Mutating an antibody against a HEPN domain protein

The target was the pEK499-p136 HEPN domain-containing protein from Eubacteriales, possibly a single domain of it: MLMRIIDEMKRSIDNECFIAALMLALSIPDICGKAEYPDTEKIAVRYIKWYDTYVGKYEKPLDPYGSDMPYSSGELIYNLRNSMFHQGTPNIDAGKVKEERCKVDEFRLTISDVADGGTSCVSYGQGLKVQKRVLEVNIVNLCSKLSAAAKTYYSTNRHKFDFFNYELRDIRFSYSSLFEYKSE

The starting antibody Fv: VH: EVQLVQSGAEVKKPGDSLKISCKGSGYSPDDYDEGWVRQKPGKGLEWMGIIDVMFKFKRYSPSSLGQVSISVDKSISTAYLQWSSLKASDTAMYYCARIMEVPVPHIFSLVFQYWGQGTLVTVSS VL: QSVLTQPPSVSAAPGQKVTISCSGSNSNIGDYHVSWYQQLPETAPKLLIYENNKRPSGIPDRFSGSKSGTSATLGITGLQTGDEADYYCGTEAHSGYAGVFGTGTKVTVL

Backbone model:
Amino acid sequence: MLMRIIDEMKRSIDNECFIAALMLALSIPDICGKAEYPDTEKIAVRYIKWYDTYVGKYEKPLDPYGSDMPYSSGELIYNLRNSMFHQGTPNIDAGKVKEERCKVDEFRLTISDVADGGTSCVSYGQGLKVQKRVLEVNIVNLCSKLSAAAKTYYSTNRHKFDFFNYELRDIRFSYSSLFEYKSE
Amino acid sequence: EVQLVQSGAEVKKPGDSLKISCKGSGYSPDDYDEGWVRQKPGKGLEWMGIIDVMFKFKRYSPSSLGQVSISVDKSISTAYLQWSSLKASDTAMYYCARIMEVPVPHIFSLVFQYWGQGTLVTVSS
Amino acid sequence: QSVLTQPPSVSAAPGQKVTISCSGSNSNIGDYHVSWYQQLPETAPKLLIYENNKRPSGIPDRFSGSKSGTSATLGITGLQTGDEADYYCGTEAHSGYAGVFGTGTKVTVL
């Protein structure tokens, strides 16, 4: 299932279905988080922990602006995932992002095939207090990062993916084969 | 066996356009990332950029962004490096290289596992 | 300044050991794996070391790598005339948009 999701994400990008690709990408930490933390009941906890361990820690900005610059933290990505899956929109509810460094005042989604530095920024008021954080997330970039993390995780953790109690079968060919037997 | 075969040497004038190629064999076109590295005469290696072949997502060095274009044609397992207007300072050896699969889940890796033979580009008036 | 600093040259007699340092920062070597490349005269570079200390198949064990903090080291024991080459370290930079190579070290066999 995970590798099928990655393939469908690629095919979505190839066909300019960027919102579909984003939704598939946002499901990756659901699957991998369940695999890594099967005893953690809260989805938020296992989602954020997996994402931050395998992607988010590498997203943190470093000097000179690292401590205040917004980034694609696990809390933010989980908030985006909830908005996309429950509301059908890429909104960020700032009230649900509890860690002060992860808070974002303005969120932008972009579509581009090039990493170009982006327009994420932080602005300061008096006394060098953070006034506003603007985060820009490139959909194709997010897809690339989550795909790479998931492939690497899956390749070394295959046994952790035995928790699924469903099967996906494409019976279109099986149905056709049954009719061919009967029509002899 | 993985092999990367680059196009032949080029002699150009400032202002000329150029597209050089890197044809891969011995691996699936969808299973690799590819990078470009330049080496100016008598100088060290300089990373120019990479392309995530699966998503066609490109990352450039600050000196390469807006100066060159990386692309891929998956149907013929070929990557390209392209200039719209060459400068004399573009005189260099250009290597393509295949990126090793990333053992750490991150946006890219600088592990250049397999290298092309290089394409010498000379730009002089 | 996303530069990995290496000594310009090192030299030793055949059979001796050389070490090549690669100095970086927390934003590159500190957070990322280091690789090493050998470039024989007039040839393409060749991967010697990846993931700080691992050798690809075909690389003899007299080549070794290590990383400590923001620095990495390539060791060559049993130095041979065929080891006379330029050596580069490489890693990622945390900016997310740049890779970086070291300045290069010429190894001369005396």

The site was largely helical. Heavy-chain CDR-H2 lay against target Met9, Lys10, Ile13 and Val140 to Ser144, and beside the target loop from Asp113 to Asp116. CDR-H3 and the light chain approached target Tyr54, Tyr58 and Leu62.

All structures and binding effects here were computed, not measured. Numbering is sequential along each chain rather than by an antibody scheme. Each variant was built on and compared with the current lead, initially the starting Fv.

1. Heavy-chain proline 105 to leucine was combined with light-chain serine 27 to glycine and tyrosine 32 to tryptophan. The old residues touched target Tyr54, Leu62 and Tyr58, respectively. Predicted binding was weaker. Tryptophan kept its contact, but leucine left Tyr54 and glycine only grazed Leu62. Proline's rigid ring may have helped position CDR-H3.

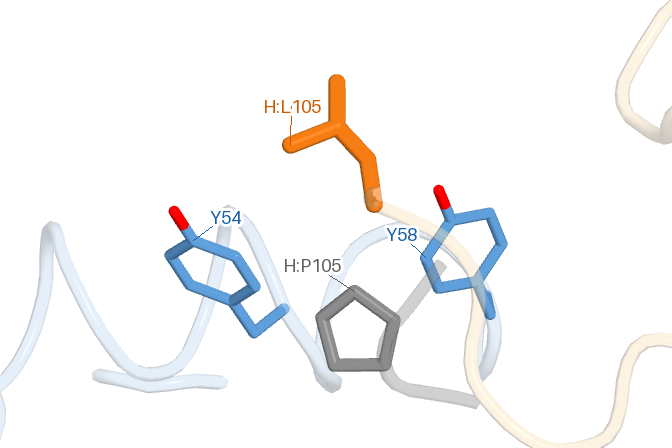
Heavy-chain proline 105 to leucine is superimposed near target Tyr54 and Tyr58, with the old side chain gray, the new orange and target residues blue. Dashes in these pictures mark polar contacts in a single prediction; the text counts only contacts that most of the models share.

2. The mutations were heavy-chain phenylalanine 57 to tyrosine, and light-chain asparagine 26 to aspartate and serine 27 to asparagine. The phenylalanine lay against target Asp113 to Ala115, Asn138, Val140 and Asn141; the other two bordered target Leu62. Predicted affinity fell. Tyrosine lost Asn138, and aspartate lost a faint contact with Leu62. The added hydroxyl, costly to bury without a partner, may have fitted poorly.

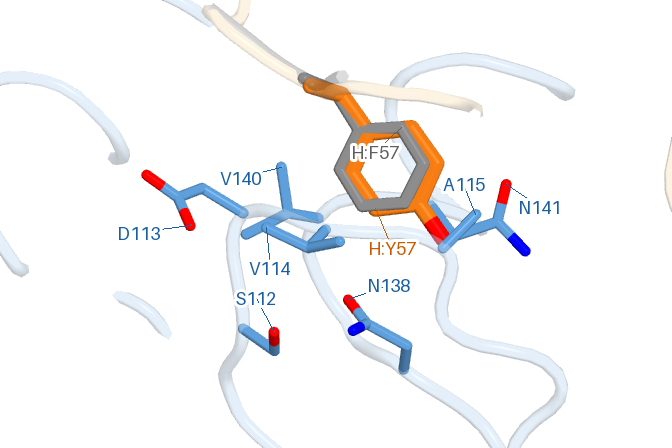
Heavy-chain phenylalanine 57 to tyrosine, with target Ser112 to Ala115, Asn138, Val140 and Asn141.

3. Heavy-chain phenylalanine 57 to asparagine came with light-chain tyrosine 32 to leucine and tyrosine 97 to leucine. The tyrosines touched target Tyr58 and Ala115, respectively. This variant was predicted to bind more weakly. Asparagine hydrogen-bonded to target Asn141 but left the target loop, and neither leucine held a contact. That bond and a new salt bridge from heavy-chain Arg59 to target Asp116 apparently could not replace the lost packing.

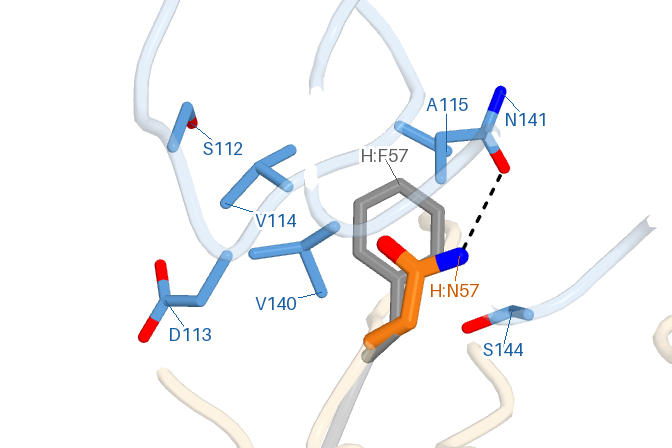
Heavy-chain phenylalanine 57 to asparagine, with the target loop, Val140, Asn141 and Ser144.

4. Heavy-chain valine 102 to threonine and valine 104 to threonine accompanied light-chain histidine 94 to phenylalanine. Val102 grazed target Thr152, Val104 had no stable contact, and His94 touched target Leu62. The combination was predicted to strengthen binding and became the current lead. Both threonines only brushed Thr152, and phenylalanine had no steady partner, so these contacts did not explain the gain. Threonine resembles valine in shape but is more polar, which may have suited exposed positions.

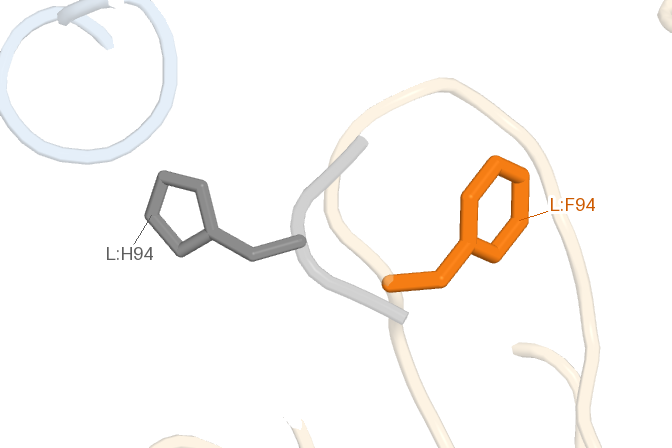
Light-chain histidine 94 to phenylalanine in superimposed models, with no target residue close enough to draw.

5. Next came heavy-chain lysine 56 to asparagine and isoleucine 107 to leucine, with light-chain alanine 93 to aspartate. Lys56 grazed target Asp113, Ile107 rested on target Val55, Tyr58 and Lys145, and Ala93 had no steady partner. Predicted binding was weaker. Leucine retained only a slight touch on Tyr58, while the other two positions changed little. Moving the side-chain branch probably spoiled the fit, despite new contacts from light-chain Phe94 to target Glu59 and Pro61.

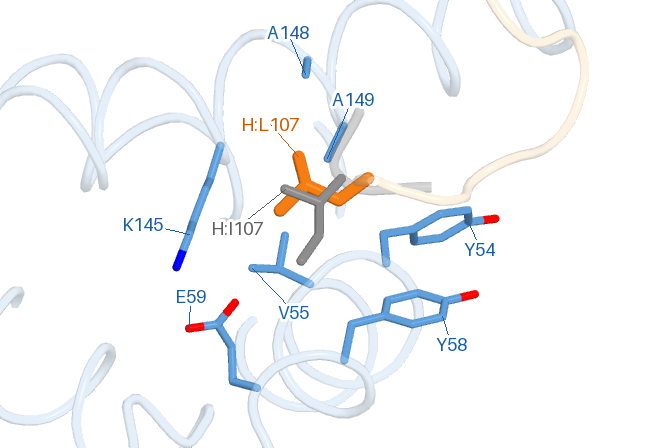
Heavy-chain isoleucine 107 to leucine, with target residues including Val55, Tyr58 and Lys145.

6. Heavy-chain arginine 59 to histidine and histidine 106 to leucine joined light-chain tyrosine 97 to phenylalanine. In the lead, Arg59 hydrogen-bonded to target Asn141 and Ser144, His106 touched target Tyr58, and Tyr97 grazed target Ala115. These mutations were predicted to weaken binding. Leucine kept Tyr58 and phenylalanine lost Ala115. The new histidine made neither hydrogen bond, probably lacking arginine's reach.

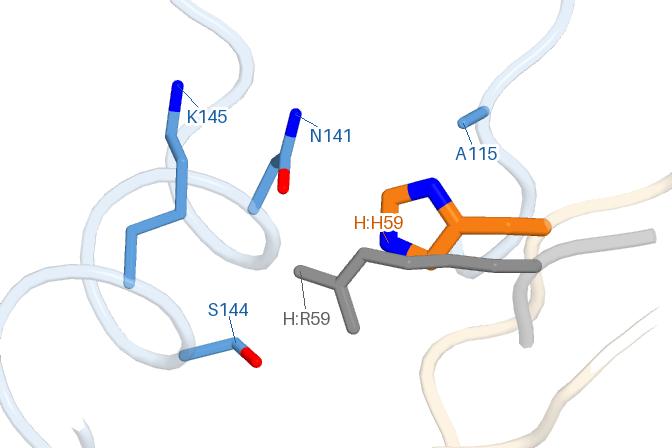
Heavy-chain arginine 59 to histidine, with target Ala115, Asn141, Ser144 and Lys145.

7. This variant carried heavy-chain phenylalanine 57 to lysine and histidine 106 to leucine, plus light-chain tyrosine 32 to histidine. Phe57 sat between the target loop and Val140; the others touched target Tyr58. Predicted affinity fell sharply, and the complex could not be modelled reliably. Placing a charge against the nonpolar Val114, Ala115 and Val140 of the target was one plausible cause.

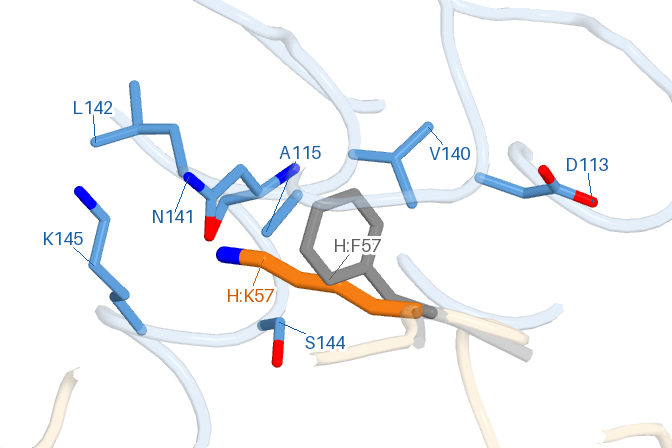
Heavy-chain phenylalanine 57 to lysine in superimposed models, with target residues including Asp113, Ala115 and Val140.

8. The heavy chain received phenylalanine 55 to serine, phenylalanine 57 to leucine and proline 103 to glutamine. Phe55 contacted target Met9, Lys10, Ile13, Cys143, Ser144 and Ser147, Phe57 lay along the target loop, and Pro103 skimmed target Thr152, Ser155 and Thr156. Predicted binding was far weaker, with no dependable binding geometry. Small, polar serine probably left a hydrophobic patch uncovered, though the other mutations may have contributed.

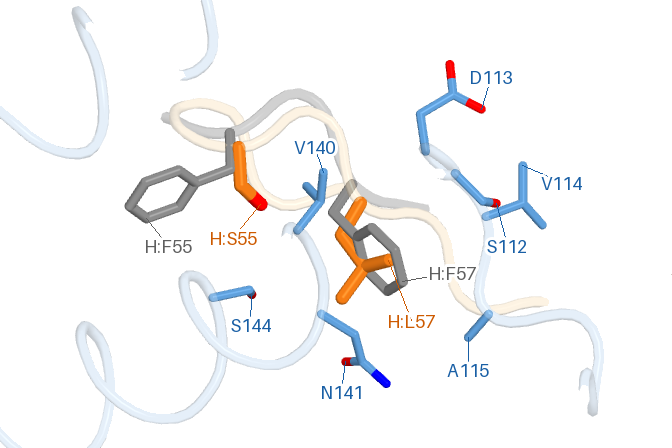
Heavy-chain phenylalanine 57 to leucine and phenylalanine 55 to serine in superimposed models, with the target loop, Val140, Asn141 and Ser144.

9. Heavy-chain phenylalanine 57 to isoleucine and isoleucine 107 to phenylalanine were tried with light-chain tyrosine 32 to phenylalanine. Besides Phe57's loop contacts, these positions covered target Tyr58, with Ile107 also reaching target Val55 and Lys145. Predicted affinity was essentially unchanged, and the lead stayed. Isoleucine preserved most of the packing at 57, and both new phenylalanines touched Tyr58. A new backbone hydrogen bond between heavy-chain Tyr60 and target Asp116 may have offset the lost Val55 and Lys145 contacts.

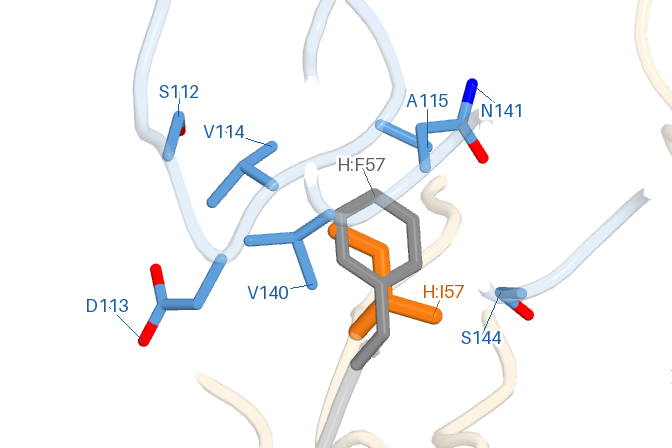
Heavy-chain phenylalanine 57 to isoleucine, with the target loop, Val140, Asn141 and Ser144.

10. Heavy-chain phenylalanine 57 to tyrosine returned, with heavy-chain histidine 106 to tyrosine and light-chain tyrosine 97 to arginine. The old residues met the target loop, Tyr58 and, faintly, Ala115, respectively. The variant was predicted to bind much more weakly. Tyr106 kept its contact and Arg97 only grazed target Gly117. Tyr57 lost target Ser112 and Asn138, and heavy-chain Arg59 lost its hydrogen bond to target Asn141, suggesting that CDR-H2 was disturbed.

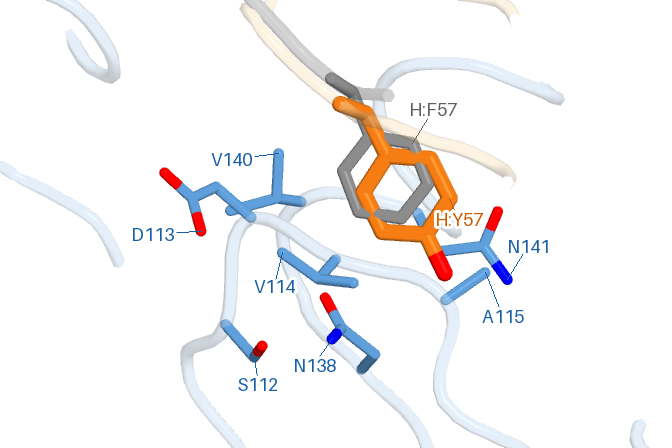
Heavy-chain phenylalanine 57 to tyrosine, with target Ser112 to Ala115, Asn138, Val140 and Asn141.

11. The heavy-chain mutations were phenylalanine 55 to leucine, lysine 56 to asparagine and glutamate 101 to glutamine. Phe55 covered the patch around target Met9 and Ile13, Lys56 grazed target Asp113, and Glu101 had no stable contact. Predicted affinity rose, making this the current lead. Leucine kept the whole patch except Ser147, asparagine still grazed Asp113, and glutamine found no partner. Light-chain Phe94 gained target Lys145. Position 55 apparently needed hydrophobic bulk more than a ring, but no single mutation could be credited.

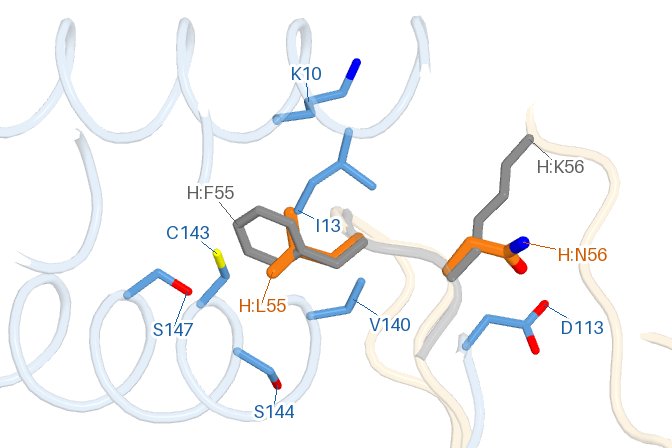
Heavy-chain phenylalanine 55 to leucine and lysine 56 to asparagine, with target residues including Lys10, Ile13, Asp113 and Cys143.

12. Heavy-chain methionine 54 to leucine, histidine 106 to proline and valine 111 to asparagine followed. Met54 touched target Ile6 and Lys10, His106 skimmed target Tyr58 and Thr152, and Val111 had no steady partner. Predicted binding was about the same, so the lead was kept. Leucine lost Ile6, while Pro106 settled against Tyr58 and heavy-chain Ile107 gained target Ala149. Gains and losses seemed to cancel.

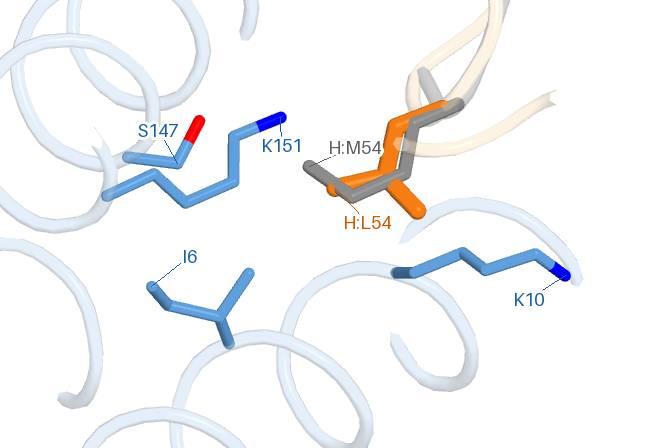
Heavy-chain methionine 54 to leucine, with target Ile6, Lys10, Ser147 and Lys151.

13. Heavy-chain arginine 59 to serine was combined with heavy-chain proline 103 to serine and proline 105 to histidine. Arg59 bonded to target Asn141 and Ser144, Pro103 grazed target Thr152 and Thr156, and Pro105 rested on target Tyr54 and Thr152. This was predicted to weaken binding greatly, and the antibody's placement became uncertain. Serine was probably too short for arginine's bonds, and losing both prolines may have loosened CDR-H3.

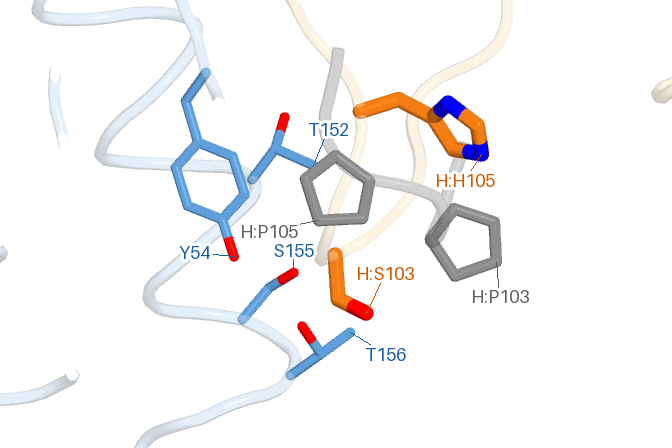
Heavy-chain proline 105 to histidine and proline 103 to serine in superimposed models, with target Tyr54, Thr152, Ser155 and Thr156.

14. Heavy-chain threonine 102 to leucine and proline 105 to lysine came with light-chain tyrosine 32 to tryptophan. Thr102 skimmed target Thr152, Pro105 touched target Tyr54 and Thr152, and Tyr32 met target Tyr58. Predicted affinity fell. Leucine and tryptophan kept the old contacts, but lysine lost both of proline's, and light-chain Phe94 left target Lys145. As in variant 1, proline's compact shape seemed hard to replace, although both variants also shared the tryptophan.

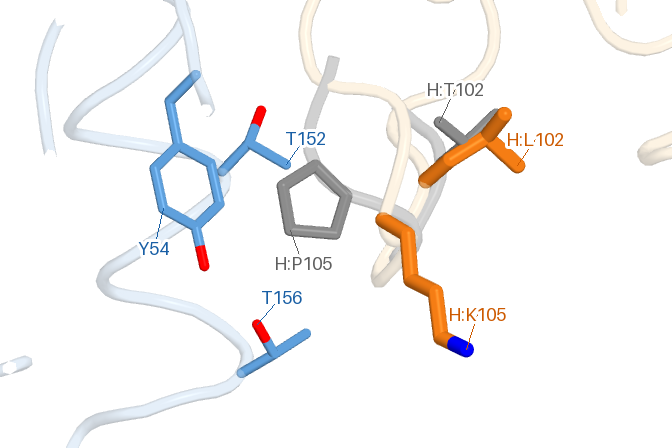
Heavy-chain proline 105 to lysine and threonine 102 to leucine, with target Tyr54, Thr152 and Thr156.

15. The mutations were heavy-chain methionine 54 to alanine and leucine 55 to lysine, with light-chain aspartate 31 to tryptophan. The heavy-chain pair covered target Ile6, Met9, Lys10 and Ile13, while Asp31 had no stable contact. Predicted binding was much weaker, and no trustworthy complex emerged. Alanine probably removed packing, while lysine would have brought positive charge into a hydrophobic patch beside target Lys10.

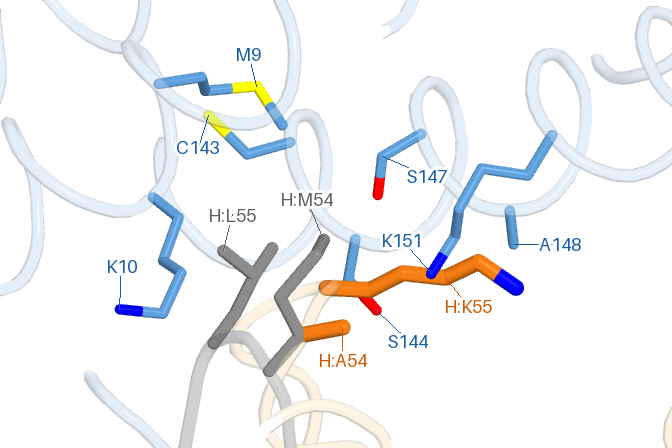
Heavy-chain leucine 55 to lysine and methionine 54 to alanine in superimposed models, with target residues including Met9, Lys10 and Cys143.

16. Heavy-chain aspartate 52 to glutamine and isoleucine 107 to methionine accompanied light-chain tyrosine 32 to valine. Asp52 hydrogen-bonded to target Ser144, and the others touched target Tyr58, with Ile107 also on target Lys145. The variant was predicted to bind far more weakly. Glutamine kept the hydrogen bond and methionine kept Lys145, but both methionine and valine lost Tyr58. Uncovering that ring was a likely cost.

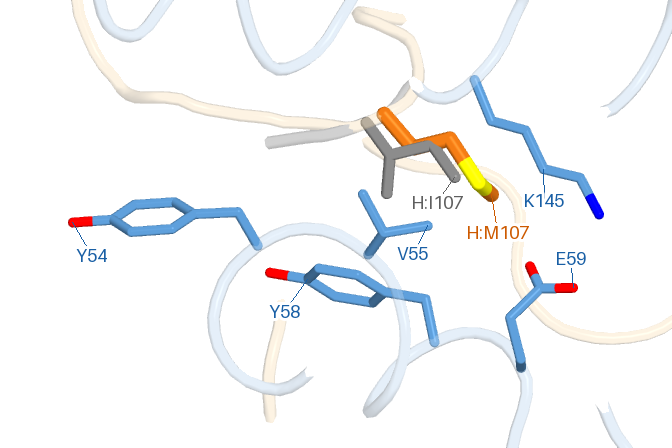
Heavy-chain isoleucine 107 to methionine, with target residues including Val55, Tyr58 and Lys145.

17. Heavy-chain lysine 58 to tyrosine and arginine 59 to lysine joined light-chain phenylalanine 94 to isoleucine. Lys58 formed a salt bridge with target Asp113 and backbone hydrogen bonds with Asp113 and Ala115. Arg59 bonded to target Asn141 and Ser144, and Phe94 touched target Tyr58, Glu59 and Lys145. Predicted affinity dropped steeply, leaving no reliable model of the complex. Tyrosine could not form the salt bridge, and lysine's amine probably substituted poorly for arginine's broad guanidinium group.

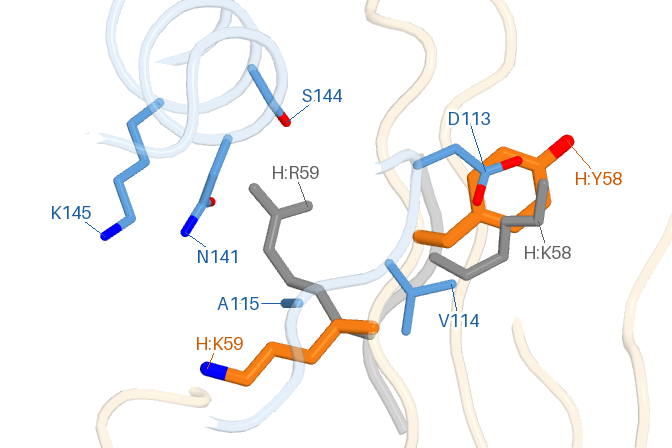
Heavy-chain lysine 58 to tyrosine and arginine 59 to lysine in superimposed models, with target residues including Asp113, Asn141 and Ser144.

The best design was variant 11, which also carried the mutations of variant 4. Its interface was modelled with confidence, and it was predicted to bind more tightly than the starting Fv.

Its sequence: VH: EVQLVQSGAEVKKPGDSLKISCKGSGYSPDDYDEGWVRQKPGKGLEWMGIIDVMLNFKRYSPSSLGQVSISVDKSISTAYLQWSSLKASDTAMYYCARIMQTPTPHIFSLVFQYWGQGTLVTVSS VL: QSVLTQPPSVSAAPGQKVTISCSGSNSNIGDYHVSWYQQLPETAPKLLIYENNKRPSGIPDRFSGSKSGTSATLGITGLQTGDEADYYCGTEAFSGYAGVFGTGTKVTVL

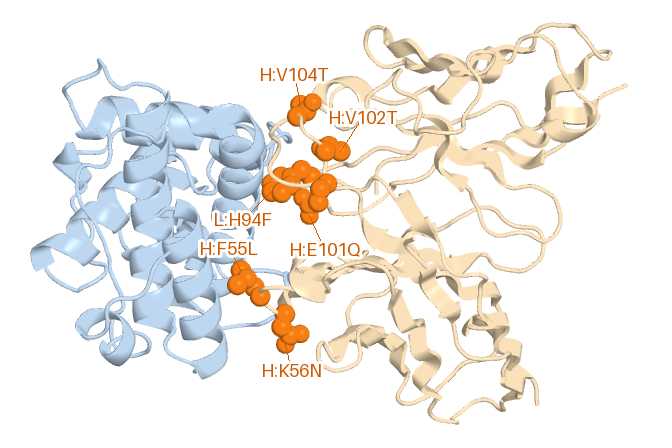
The final complex, with the target pale blue, the antibody pale orange and side chains differing from the start as orange spheres.

Mutations always came in groups, so each position's preference remains an inference. The predictions favored an interface carried by heavy-chain CDR-H2. They favored a sizeable hydrophobic side chain at heavy-chain 55 against target Met9 and Ile13, with leucine in the best design, and methionine or leucine at 54. Heavy-chain 57 suited phenylalanine, or possibly isoleucine, between the target loop and Val140. Around these, heavy-chain Lys58 paired with target Asp113, Arg59 bonded to target Asn141 and Ser144, and Asp52 also bonded to Ser144.

On the other side of the site, the predictions favored heavy-chain Pro105 against target Tyr54, and kept target Tyr58 covered with isoleucine or phenylalanine at heavy-chain 107 and tyrosine or phenylalanine at light-chain 32. They disfavored polar or charged side chains at heavy-chain 55 and 57, even tyrosine at 57, along with every tested replacement of heavy-chain Arg59 or Pro105 and changes that uncovered target Tyr58.